# Substitutions in a nanobody directed at a MIP18 family-like protein

The target is a MIP18 family-like domain-containing protein from Bacteria candidate phyla.

Target sequence: MNELQHKIEQALQTVYDPDFPVVDIYTLGLIYDITIEEQKIKVTMSFTTPACPMADYLIASVEGAVRLVAPEYEIAVEVTFDPMWNPRMIRDQDLQRMFE

Starting nanobody, numbered sequentially along the chain: EVQLVESGGGLVQPGGSLTLSCAASGFTFSIYIMAWYRQAPGKKRELVAGINSRGRTLYADSVKGRFTISRDNAKNSVYLQMNSLRAEDTAVYYCAAWVQDYDYGSYTFYWGQGTLVTVSS

Folding the sequences together gives this model.
Amino acid sequence: MNELQHKIEQALQTVYDPDFPVVDIYTLGLIYDITIEEQKIKVTMSFTTPACPMADYLIASVEGAVRLVAPEYEIAVEVTFDPMWNPRMIRDQDLQRMFE
Amino acid sequence: EVQLVESGGGLVQPGGSLTLSCAASGFTFSIYIMAWYRQAPGKKRELVAGINSRGRTLYADSVKGRFTISRDNAKNSVYLQMNSLRAEDTAVYYCAAWVQDYDYGSYTFYWGQGTLVTVSS
């Protein structure tokens, strides 16, 4: 369970938001939750803006990245803006400080 | 409307230097994060350097010690001094601004058109 979650997190570190390509979306803090069940994985994510024009592309990229490391699983991607993304969610402290 | 215009790209030999410039308009330059990205053929666009409104900088590991980002808020300009250039620095270099969305409190990117830097003997 923890090994698969680490593999998923690593795979998500290859995915970039084309509208905010500072760093990968995992380090940027856009992945809010990863839930792994028996044969289902649910990824809860957000965008840096509710008006993201590349939303479908990004959702597909997340699904694709997870499928590469977990091909036997049913994969669902859920988008939320509660809470809204903000720079304090960035996982890299040097990058987070750029927004101070 | 936000506009970012790069200049200073060109052909240079390994070990050489170039200075890239980016003139910005259409936003309050002094309070936003400015950055340089680059994209080599067949590769993803990557962050090279960033500078925030207080002058704090961030560099990609591959360019630390060789590249210096700076800004001149009076001229609404950001610069990238590139020294000790290598073949792997060959790329299209883009100026970018991390601009807060006025209505939603979120951030979006604006891009310049890019300037080509070729490092070749």
């Amino acid at each position: 369970m923890n090994e698969l979650q680490h593999k998923i997190e690593q795979a998500l570190q290859t995915v970039y938001d084309p509208d905010f390509p500072v760093v990968d979306i995992y380090t940027l803090g856009l992945i809010y939750d990863i839930t792994i069940e028996e044969q289902k994985i649910k990824v809860t994510m957000s965008f840096t803006t509710p008006a993201c024009p590349m939303a479908d592309y990004l959702i597909a990229s997340v699904e694709g990245a997870v499928r590469l490391v977990a091909p036997e699983y049913e994969i669902a991607v859920e988008v939320t803006f509660d809470p809204m993304w903000n720079p304090r969610m960035i996982r890299d402290q040097d990058l987070q400080r750029m927004f101070e | 409307e936000v506009q970012l215009v790069e200049s200073g790209g060109g052909l240079v030999q390994p070990g050489g230097s170039l200075t890239l410039s980016c003139a910005a308009s259409g936003f309050t330059f002094s309070i936003y994060i400015m950055a340089w990205y680059r994209q080599a053929p067949g590769k993803k666009r990557e962050l090279v350097a960033g500078i925030n409104s207080r002058g704090r900088t961030l560099y990609a590991d591959s360019v630390k010690g060789r590249f210096t980002i700076s800004r001149d808020n009076a001229k609404n300009s950001v610069y990238l001094q590139m020294n000790s250039l290598r073949a792997e620095d060959t790329a299209v270099y883009y100026c970018a601004a991390w601009v807060q969305d006025y209505d939603y409190g979120s951030y979006t990117f604006y891009w310049g058109q890019g300037t080509l830097v070729t490092v070749s003997s």

All structures and binding effects are computed rather than measured, and may be mistaken.

(1) The first variant changes nanobody tyrosine 32 to glutamate, tryptophan 98 to alanine and glycine 105 to leucine. Only Trp98 has steady contacts, with target Val22, Leu95 and Phe99. The modelled interaction gets weaker, so the starting design remains the incumbent, the best so far. No reliable pose emerges, though lost hydrophobic packing is a plausible contributor.

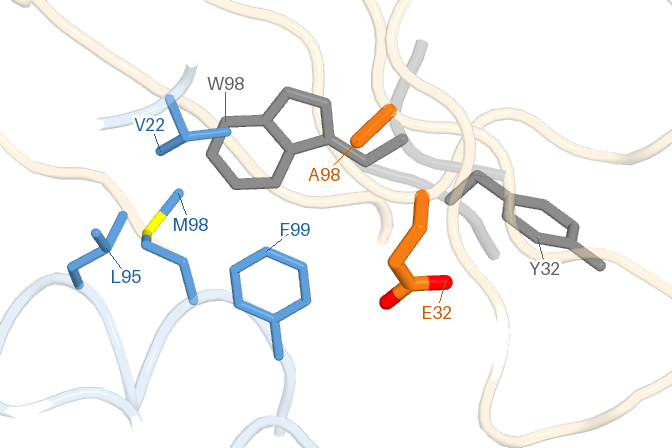
Tryptophan 98 to alanine and tyrosine 32 to glutamate (old side chains gray, new orange), with target Val22, Leu95, Met98 and Phe99 in blue. These views use one predicted model apiece and draw its polar contacts as dashes; the text goes by what most predictions agree on, which may be fewer bonds.

(2) In CDR2, changing arginine 54 to lysine alters a residue that grazes target Glu100. The modelled interaction is essentially unchanged, and the incumbent stays. Lysine keeps the charge and the marginal contact, which probably explains this, although nanobody Tyr107 loses contact with target Phe20.

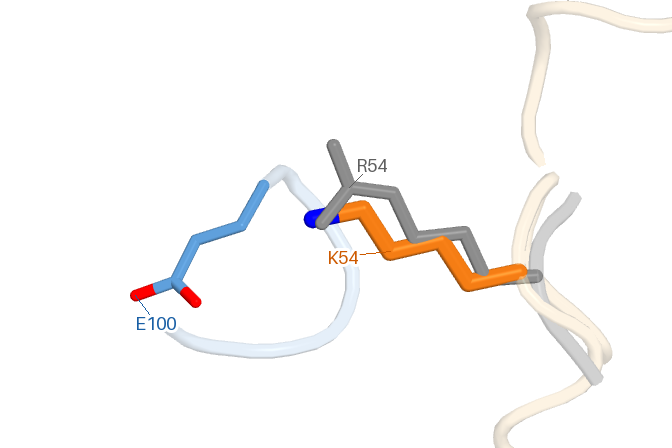
Arginine 54 to lysine, with target Glu100.

(3) This variant combines isoleucine 33 to valine, glycine 50 to valine and tryptophan 98 to leucine. Ile33, in CDR1, rests against target Met98 and Phe99, Gly50 skims that methionine, and nanobody Trp98 covers its hydrophobic patch. The modelled interaction becomes much weaker. With no dependable pose, lost packing cannot be distinguished from crowding at position 50.

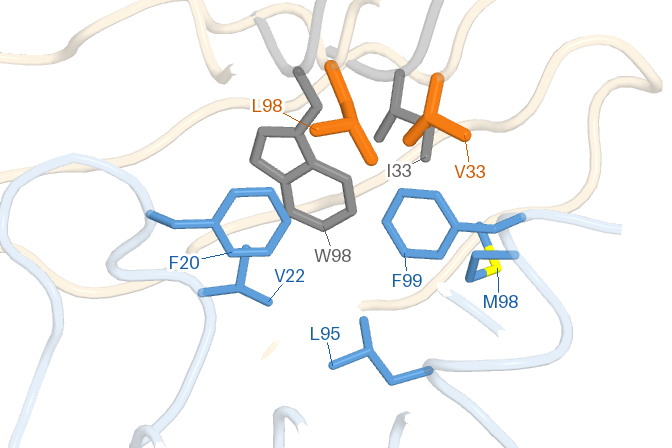
Tryptophan 98 to leucine and isoleucine 33 to valine, with target Val22, Met98 and Phe99.

(4) Next come arginine 56 to isoleucine, serine 106 to asparagine and tyrosine 107 to threonine. Arg56 contacts target Met98 and the like-charged Arg97. In CDR3, Ser106 hydrogen-bonds to the target's Thr48 backbone and touches Thr49, while Tyr107 meets target Phe20, Trp85, Pro87 and Phe99. The modelled interaction gets much stronger, and this variant becomes the incumbent. Ile56 and Asn106 make only faint contacts, but Thr107 lies against target Phe20 and hydrogen-bonds to Thr48. Nanobody Trp98 also trades target Leu95 for Phe20. The gain cannot be assigned to any one substitution.

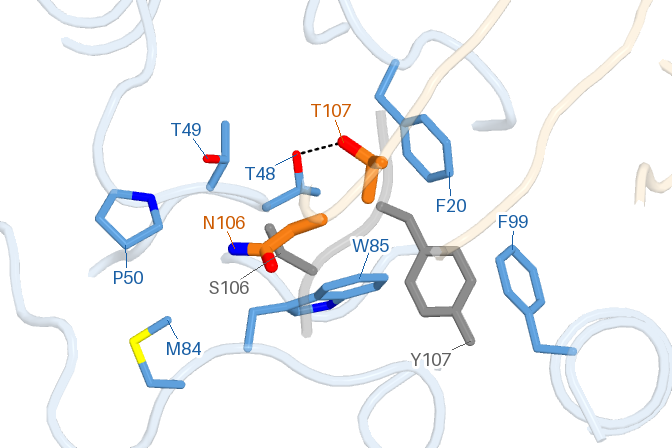
Tyrosine 107 to threonine and serine 106 to asparagine, with target Phe20, Thr48, Thr49 and Trp85.

(5) Isoleucine 56 to arginine accompanies valine 99 to threonine and threonine 108 to leucine. Ile56 only brushes target Met98, as the other two do target Phe20. The modelled interaction strengthens, and all three are carried forward. Arg56 again contacts target Arg97 and Met98, perhaps outweighing the charge repulsion. Nanobody Thr99 and Leu108 stay peripheral, so their contacts explain little.

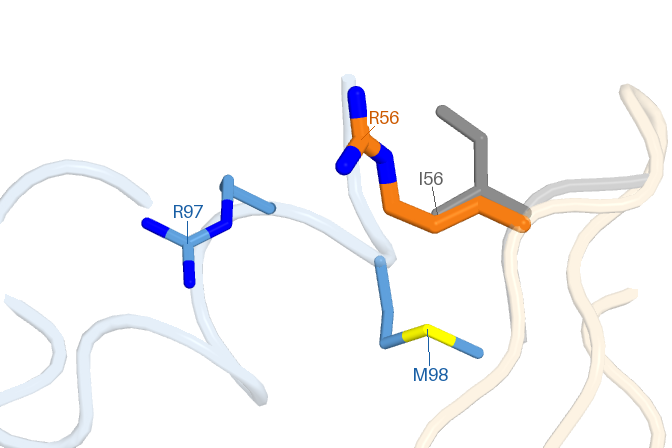
Isoleucine 56 to arginine, with target Arg97 and Met98.

(6) Within CDR3, tryptophan 98 to valine joins threonine 107 to tyrosine and leucine 108 to threonine. All three old residues reach target Phe20, Leu108 only just; Trp98 also meets target Val22 and Phe99, and Thr107 bonds to target Thr48. The modelled interaction is much weaker. Valine loses target Val22, while tyrosine exchanges the hydrogen bond for packing against target Trp85, Pro87 and Phe99. Thr108 remains marginal, and these contacts alone do not identify the cause.

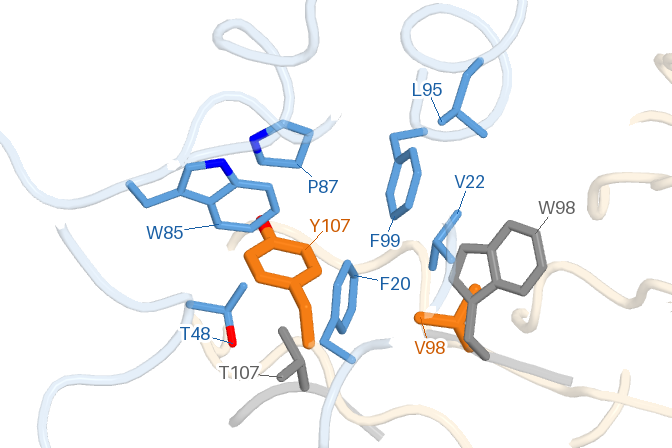
Threonine 107 to tyrosine and tryptophan 98 to valine, with target Phe20, Val22, Thr48 and Trp85.

(7) Isoleucine 33 to alanine, asparagine 52 to leucine and glycine 105 to glutamine span all three binding loops. Ile33 contacts target Met98 and Phe99, Asn52 hydrogen-bonds to that methionine's backbone, and the Gly105 backbone bonds to target Thr49. The modelled interaction weakens sharply, leaving no settled pose. Leucine's side chain cannot hydrogen-bond and alanine offers little surface, so either may contribute.

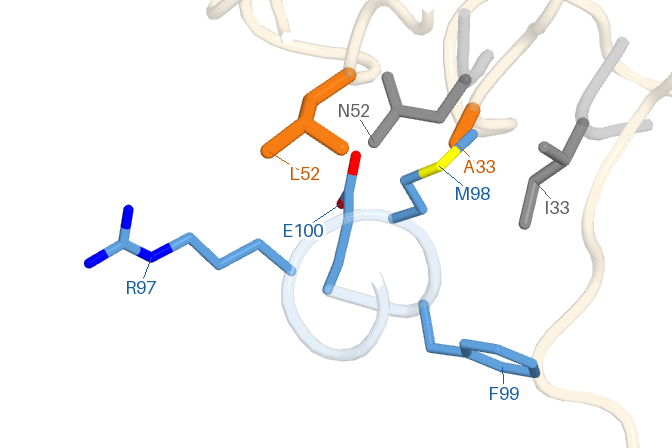
Asparagine 52 to leucine and isoleucine 33 to alanine, with target Met98 and Phe99.

(8) CDR2 receives isoleucine 51 to leucine, asparagine 52 to leucine and leucine 58 to threonine. Ile51 grazes target Met98, Asn52 bonds to its backbone, and Leu58 lies against it and target Asp94. A much weaker modelled interaction results. The placement is uncertain, but the grip around the methionine has plausibly loosened.

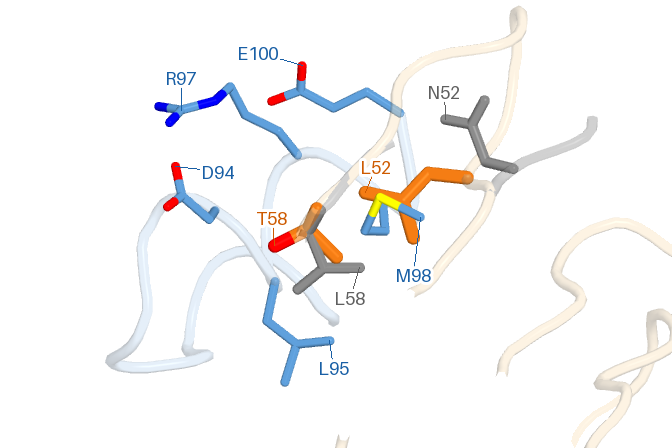
Asparagine 52 to leucine and leucine 58 to threonine, overlaid on the incumbent's pose, with target Asp94 and Met98.

(9) A single CDR3 substitution, phenylalanine 109 to valine, replaces a ring spanning target Phe20, Pro21 and Val22. The modelled interaction gets much weaker. Valine reaches only the first two, and although some neighbouring contacts form, nanobody Thr107 loses its packing against target Phe20 and its bond to Thr48. The ring probably both covers this target loop and positions CDR3.

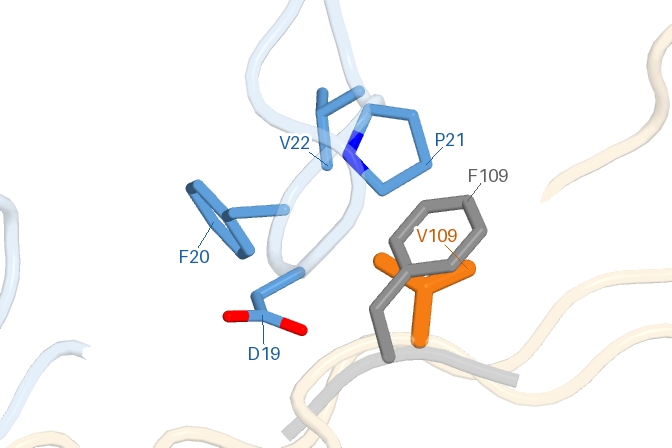
Phenylalanine 109 to valine, with target Phe20, Pro21 and Val22.

(10) Glycine 50 to leucine, asparagine 52 to valine and arginine 54 to tyrosine come together. The first two positions adjoin target Met98, and the third grazes target Glu100. The modelled interaction is far weaker, without a trustworthy pose. Crowding at position 50 and loss of the Asn52 hydrogen bond are both candidates.

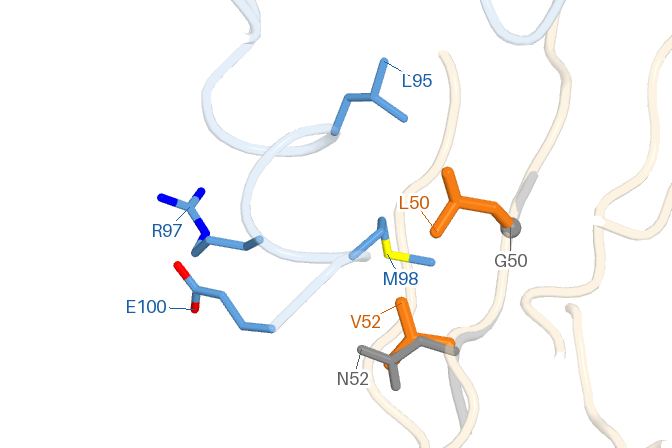
Asparagine 52 to valine and glycine 50 to leucine, overlaid on the incumbent's pose, with target Leu95 and Met98.

(11) Arginine 54 to lysine now accompanies tryptophan 98 to valine and threonine 107 to tyrosine. On the target, Arg54 brushes Glu100, Trp98 meets Phe20, Val22 and Phe99, and Thr107 bonds to Thr48. The modelled interaction holds about level, and the incumbent stays. Here valine keeps all three partners, tyrosine meets target Phe20, Trp85 and Pro87, and nanobody Gln100 bonds to the target's Glu100 backbone. Since Lys54 was neutral alone, the contrast with variant 6 suggests that nanobody Leu108 matters, perhaps by shaping CDR3.

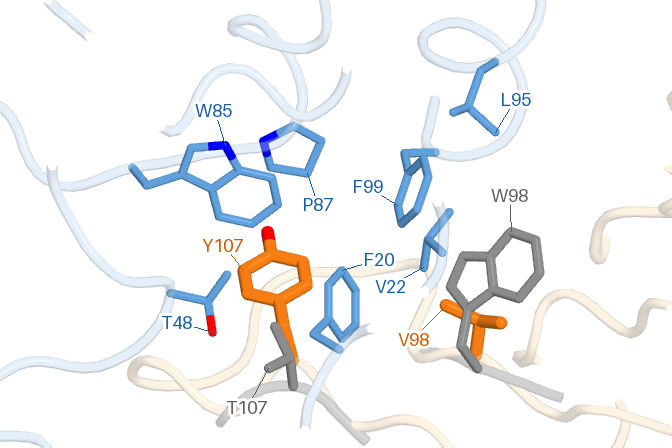
Tryptophan 98 to valine and threonine 107 to tyrosine, with target Phe20, Val22, Trp85 and Pro87.

(12) The substitutions are isoleucine 51 to proline, arginine 54 to serine and arginine 56 to tyrosine. Only Arg56 makes substantial contact, with target Arg97 and Met98. The modelled interaction weakens greatly. No clear pose is found; proline may distort the strand entering CDR2, but its effect is not isolated.

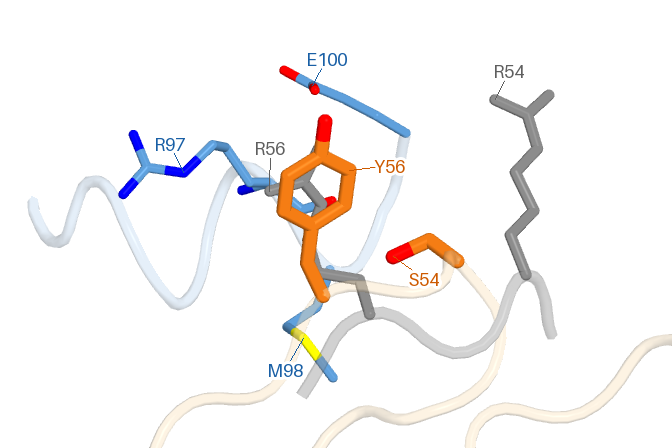
Arginine 56 to tyrosine and arginine 54 to serine, overlaid on the incumbent's pose, with target Arg97, Met98 and Glu100.

(13) Glycine 50 to glutamine, alone, alters a residue that scarcely reaches target Met98. The modelled interaction becomes much weaker, and the pose is unresolved. Glycine probably leaves room for the methionine, which would also fit the variants carrying valine or leucine here.

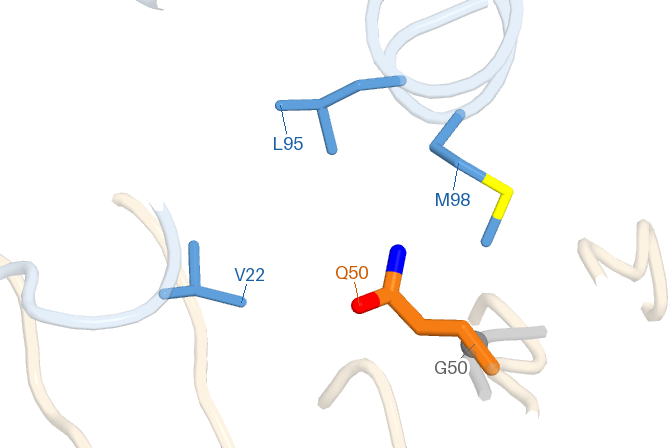
Glycine 50 to glutamine, with target Val22, Leu95 and Met98.

(14) Asparagine 52 to glutamine is combined with leucine 58 to phenylalanine and leucine 108 to valine. Asn52 and Leu58 both contact target Met98, while Leu108 skims target Phe20. The modelled interaction is much weaker, with no reliable placement. Glutamine keeps the amide but may be too long for the backbone bond, though either leucine replacement could also be responsible.

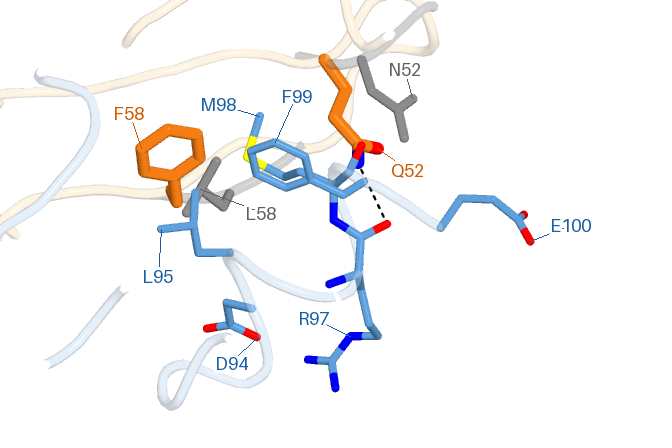
Leucine 58 to phenylalanine and asparagine 52 to glutamine, with target Asp94, Leu95 and Met98.

(15) Leucine 58 to aspartate joins tryptophan 98 to valine and threonine 107 to tyrosine. Leu58 touches target Asp94 and Met98, and the other two share target Phe20. The modelled interaction gets far weaker, and no pose is secure. Variant 11 tolerates the CDR3 pair, which implicates aspartate, plausibly because it replaces hydrophobic packing with a negative charge near target Asp94.

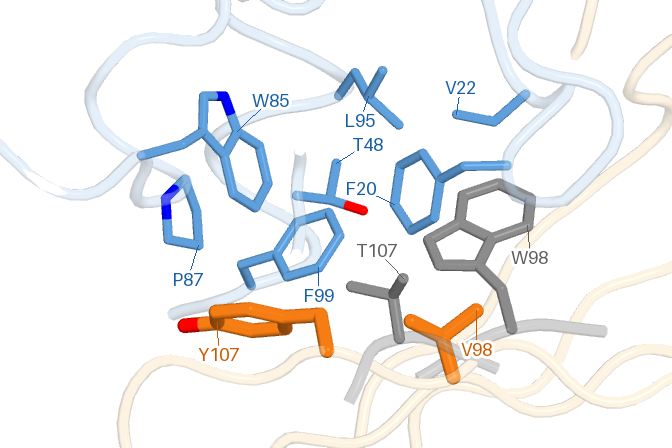
Threonine 107 to tyrosine and tryptophan 98 to valine, with target Phe20, Trp85 and Phe99.

(16) This variant changes tyrosine 104 to aspartate, threonine 107 to tyrosine and phenylalanine 109 to tyrosine. Tyr104 has no steady partner, Thr107 contacts target Phe20 and Thr48, and Phe109 covers target Phe20 through Val22. The modelled interaction weakens markedly. Tyr109 keeps those partners, while Tyr107 meets target Thr48, Trp85 and Pro87 but not Phe20. The contacts do not explain so large a loss.

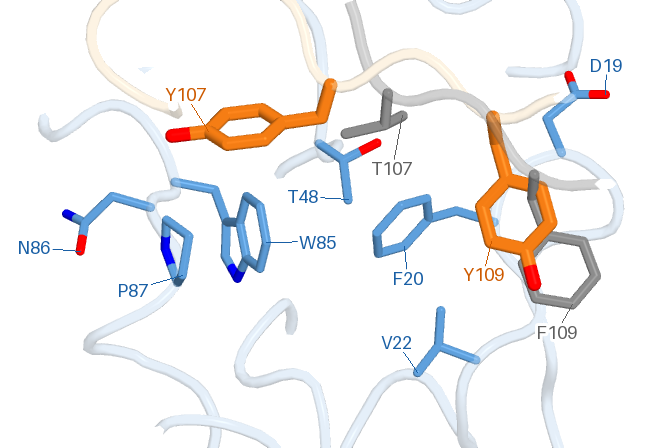
Threonine 107 to tyrosine and phenylalanine 109 to tyrosine, with target Phe20, Val22, Thr48 and Trp85.

(17) Isoleucine 33 to methionine, arginine 56 to lysine and phenylalanine 109 to tyrosine alter two neighbours of target Met98 and the ring over target Pro21. Again the modelled interaction is much weaker, this time without a firm pose. Tyr109 is shared with variant 16, hinting that its hydroxyl is poorly accommodated.

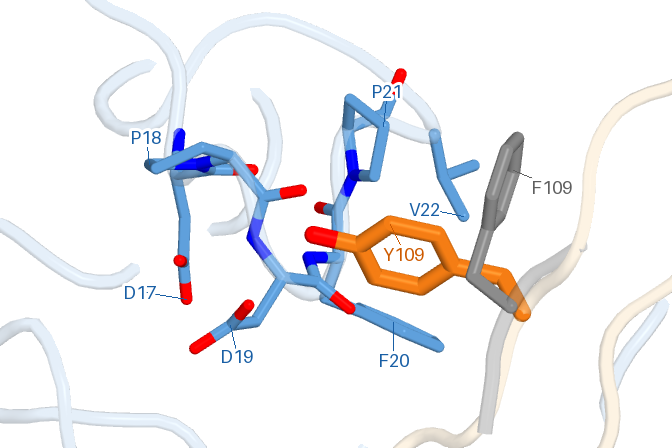
Phenylalanine 109 to tyrosine, overlaid on the incumbent's pose, with target Asp17 through Val22.

(18) Isoleucine 33 to tryptophan, leucine 58 to tryptophan and phenylalanine 109 to tryptophan enlarge two residues touching target Met98 and one covering target Phe20 through Val22. The modelled interaction becomes far weaker. No convincing pose remains, possibly because these sites cannot house the added bulk.

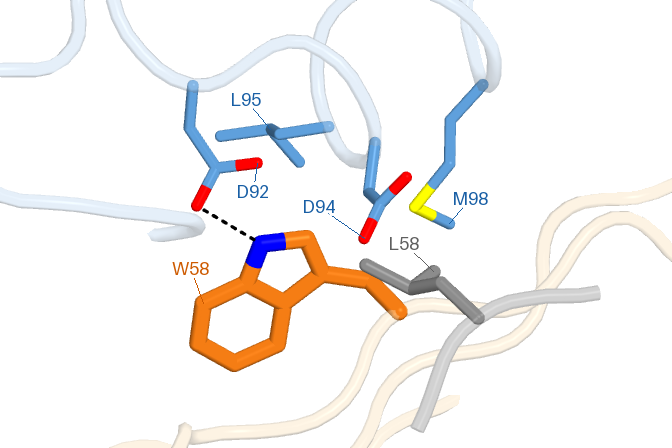
Leucine 58 to tryptophan, with target Asp92, Asp94, Leu95 and Met98.

(19) Threonine 107 to tyrosine, alone, replaces the residue that touches target Phe20 and hydrogen-bonds to Thr48. The modelled interaction gets stronger, making this variant the incumbent. Tyrosine lies against target Phe20, Trp85 and Pro87, and nanobody Gln100 gains a bond to the target's Glu100 backbone. Packing among these rings probably outweighs the lost hydrogen bond. By comparison, variant 11 suggests that valine at nanobody position 98 cancels this gain.

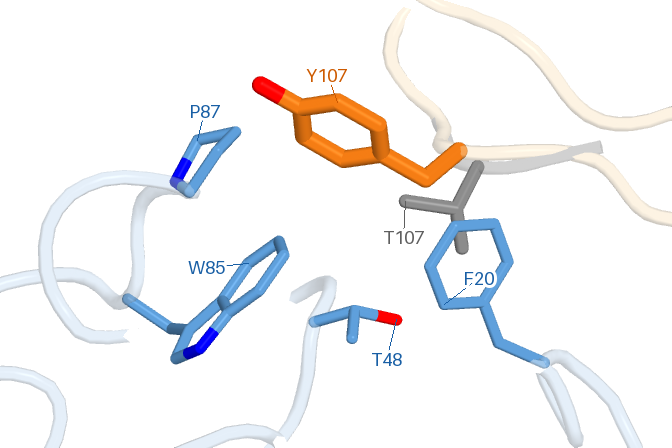
Threonine 107 to tyrosine, with target Phe20, Thr48, Trp85 and Pro87.

The best design overall is variant 19: EVQLVESGGGLVQPGGSLTLSCAASGFTFSIYIMAWYRQAPGKKRELVAGINSRGRTLYADSVKGRFTISRDNAKNSVYLQMNSLRAEDTAVYYCAAWTQDYDYGNYLFYWGQGTLVTVSS

Its predicted interface is confident, and its modelled interaction is much stronger than the starting design's. Because positions 56 and 107 revert, the net substitutions are valine 99 to threonine, serine 106 to asparagine and threonine 108 to leucine. None is tested alone or makes a major contact, so they may act through CDR3 conformation.

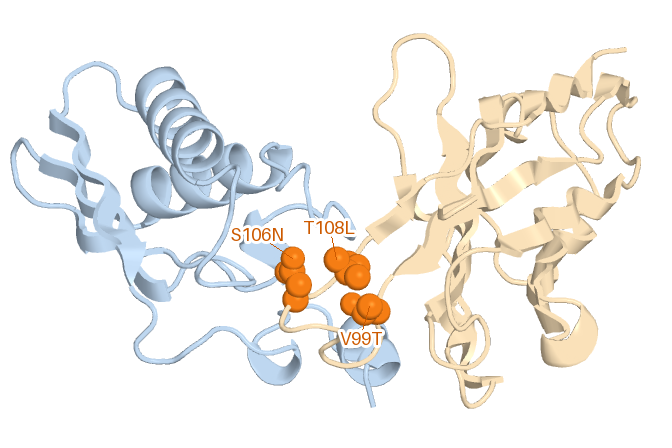
The final complex, with the target pale blue, the nanobody pale orange and side chains differing from the start as orange spheres.

The predictions favor a nanobody that covers two hydrophobic features. The target's Phe20–Val22 loop takes phenylalanine at nanobody position 109 and preferably tryptophan at 98, supported by framework Tyr37 and Trp111. Tyrosine at 107 extends this packing to target Trp85 and Pro87. Around the target's helical Met98 and Phe99, the favored nanobody has medium aliphatic side chains at 33 and 58, a backbone-bonding asparagine at 52, arginine at 56 and glycine at 50.

The predictions also favor retaining nanobody Thr99, Asn106 and Leu108, and tolerate lysine at 54. They most directly disfavor added bulk at 50 and a small side chain at 109. On the less certain evidence of combined substitutions, they disfavor replacing Asn52, a negative charge at 58, tyrosine at 109 and tryptophans together at 33, 58 and 109.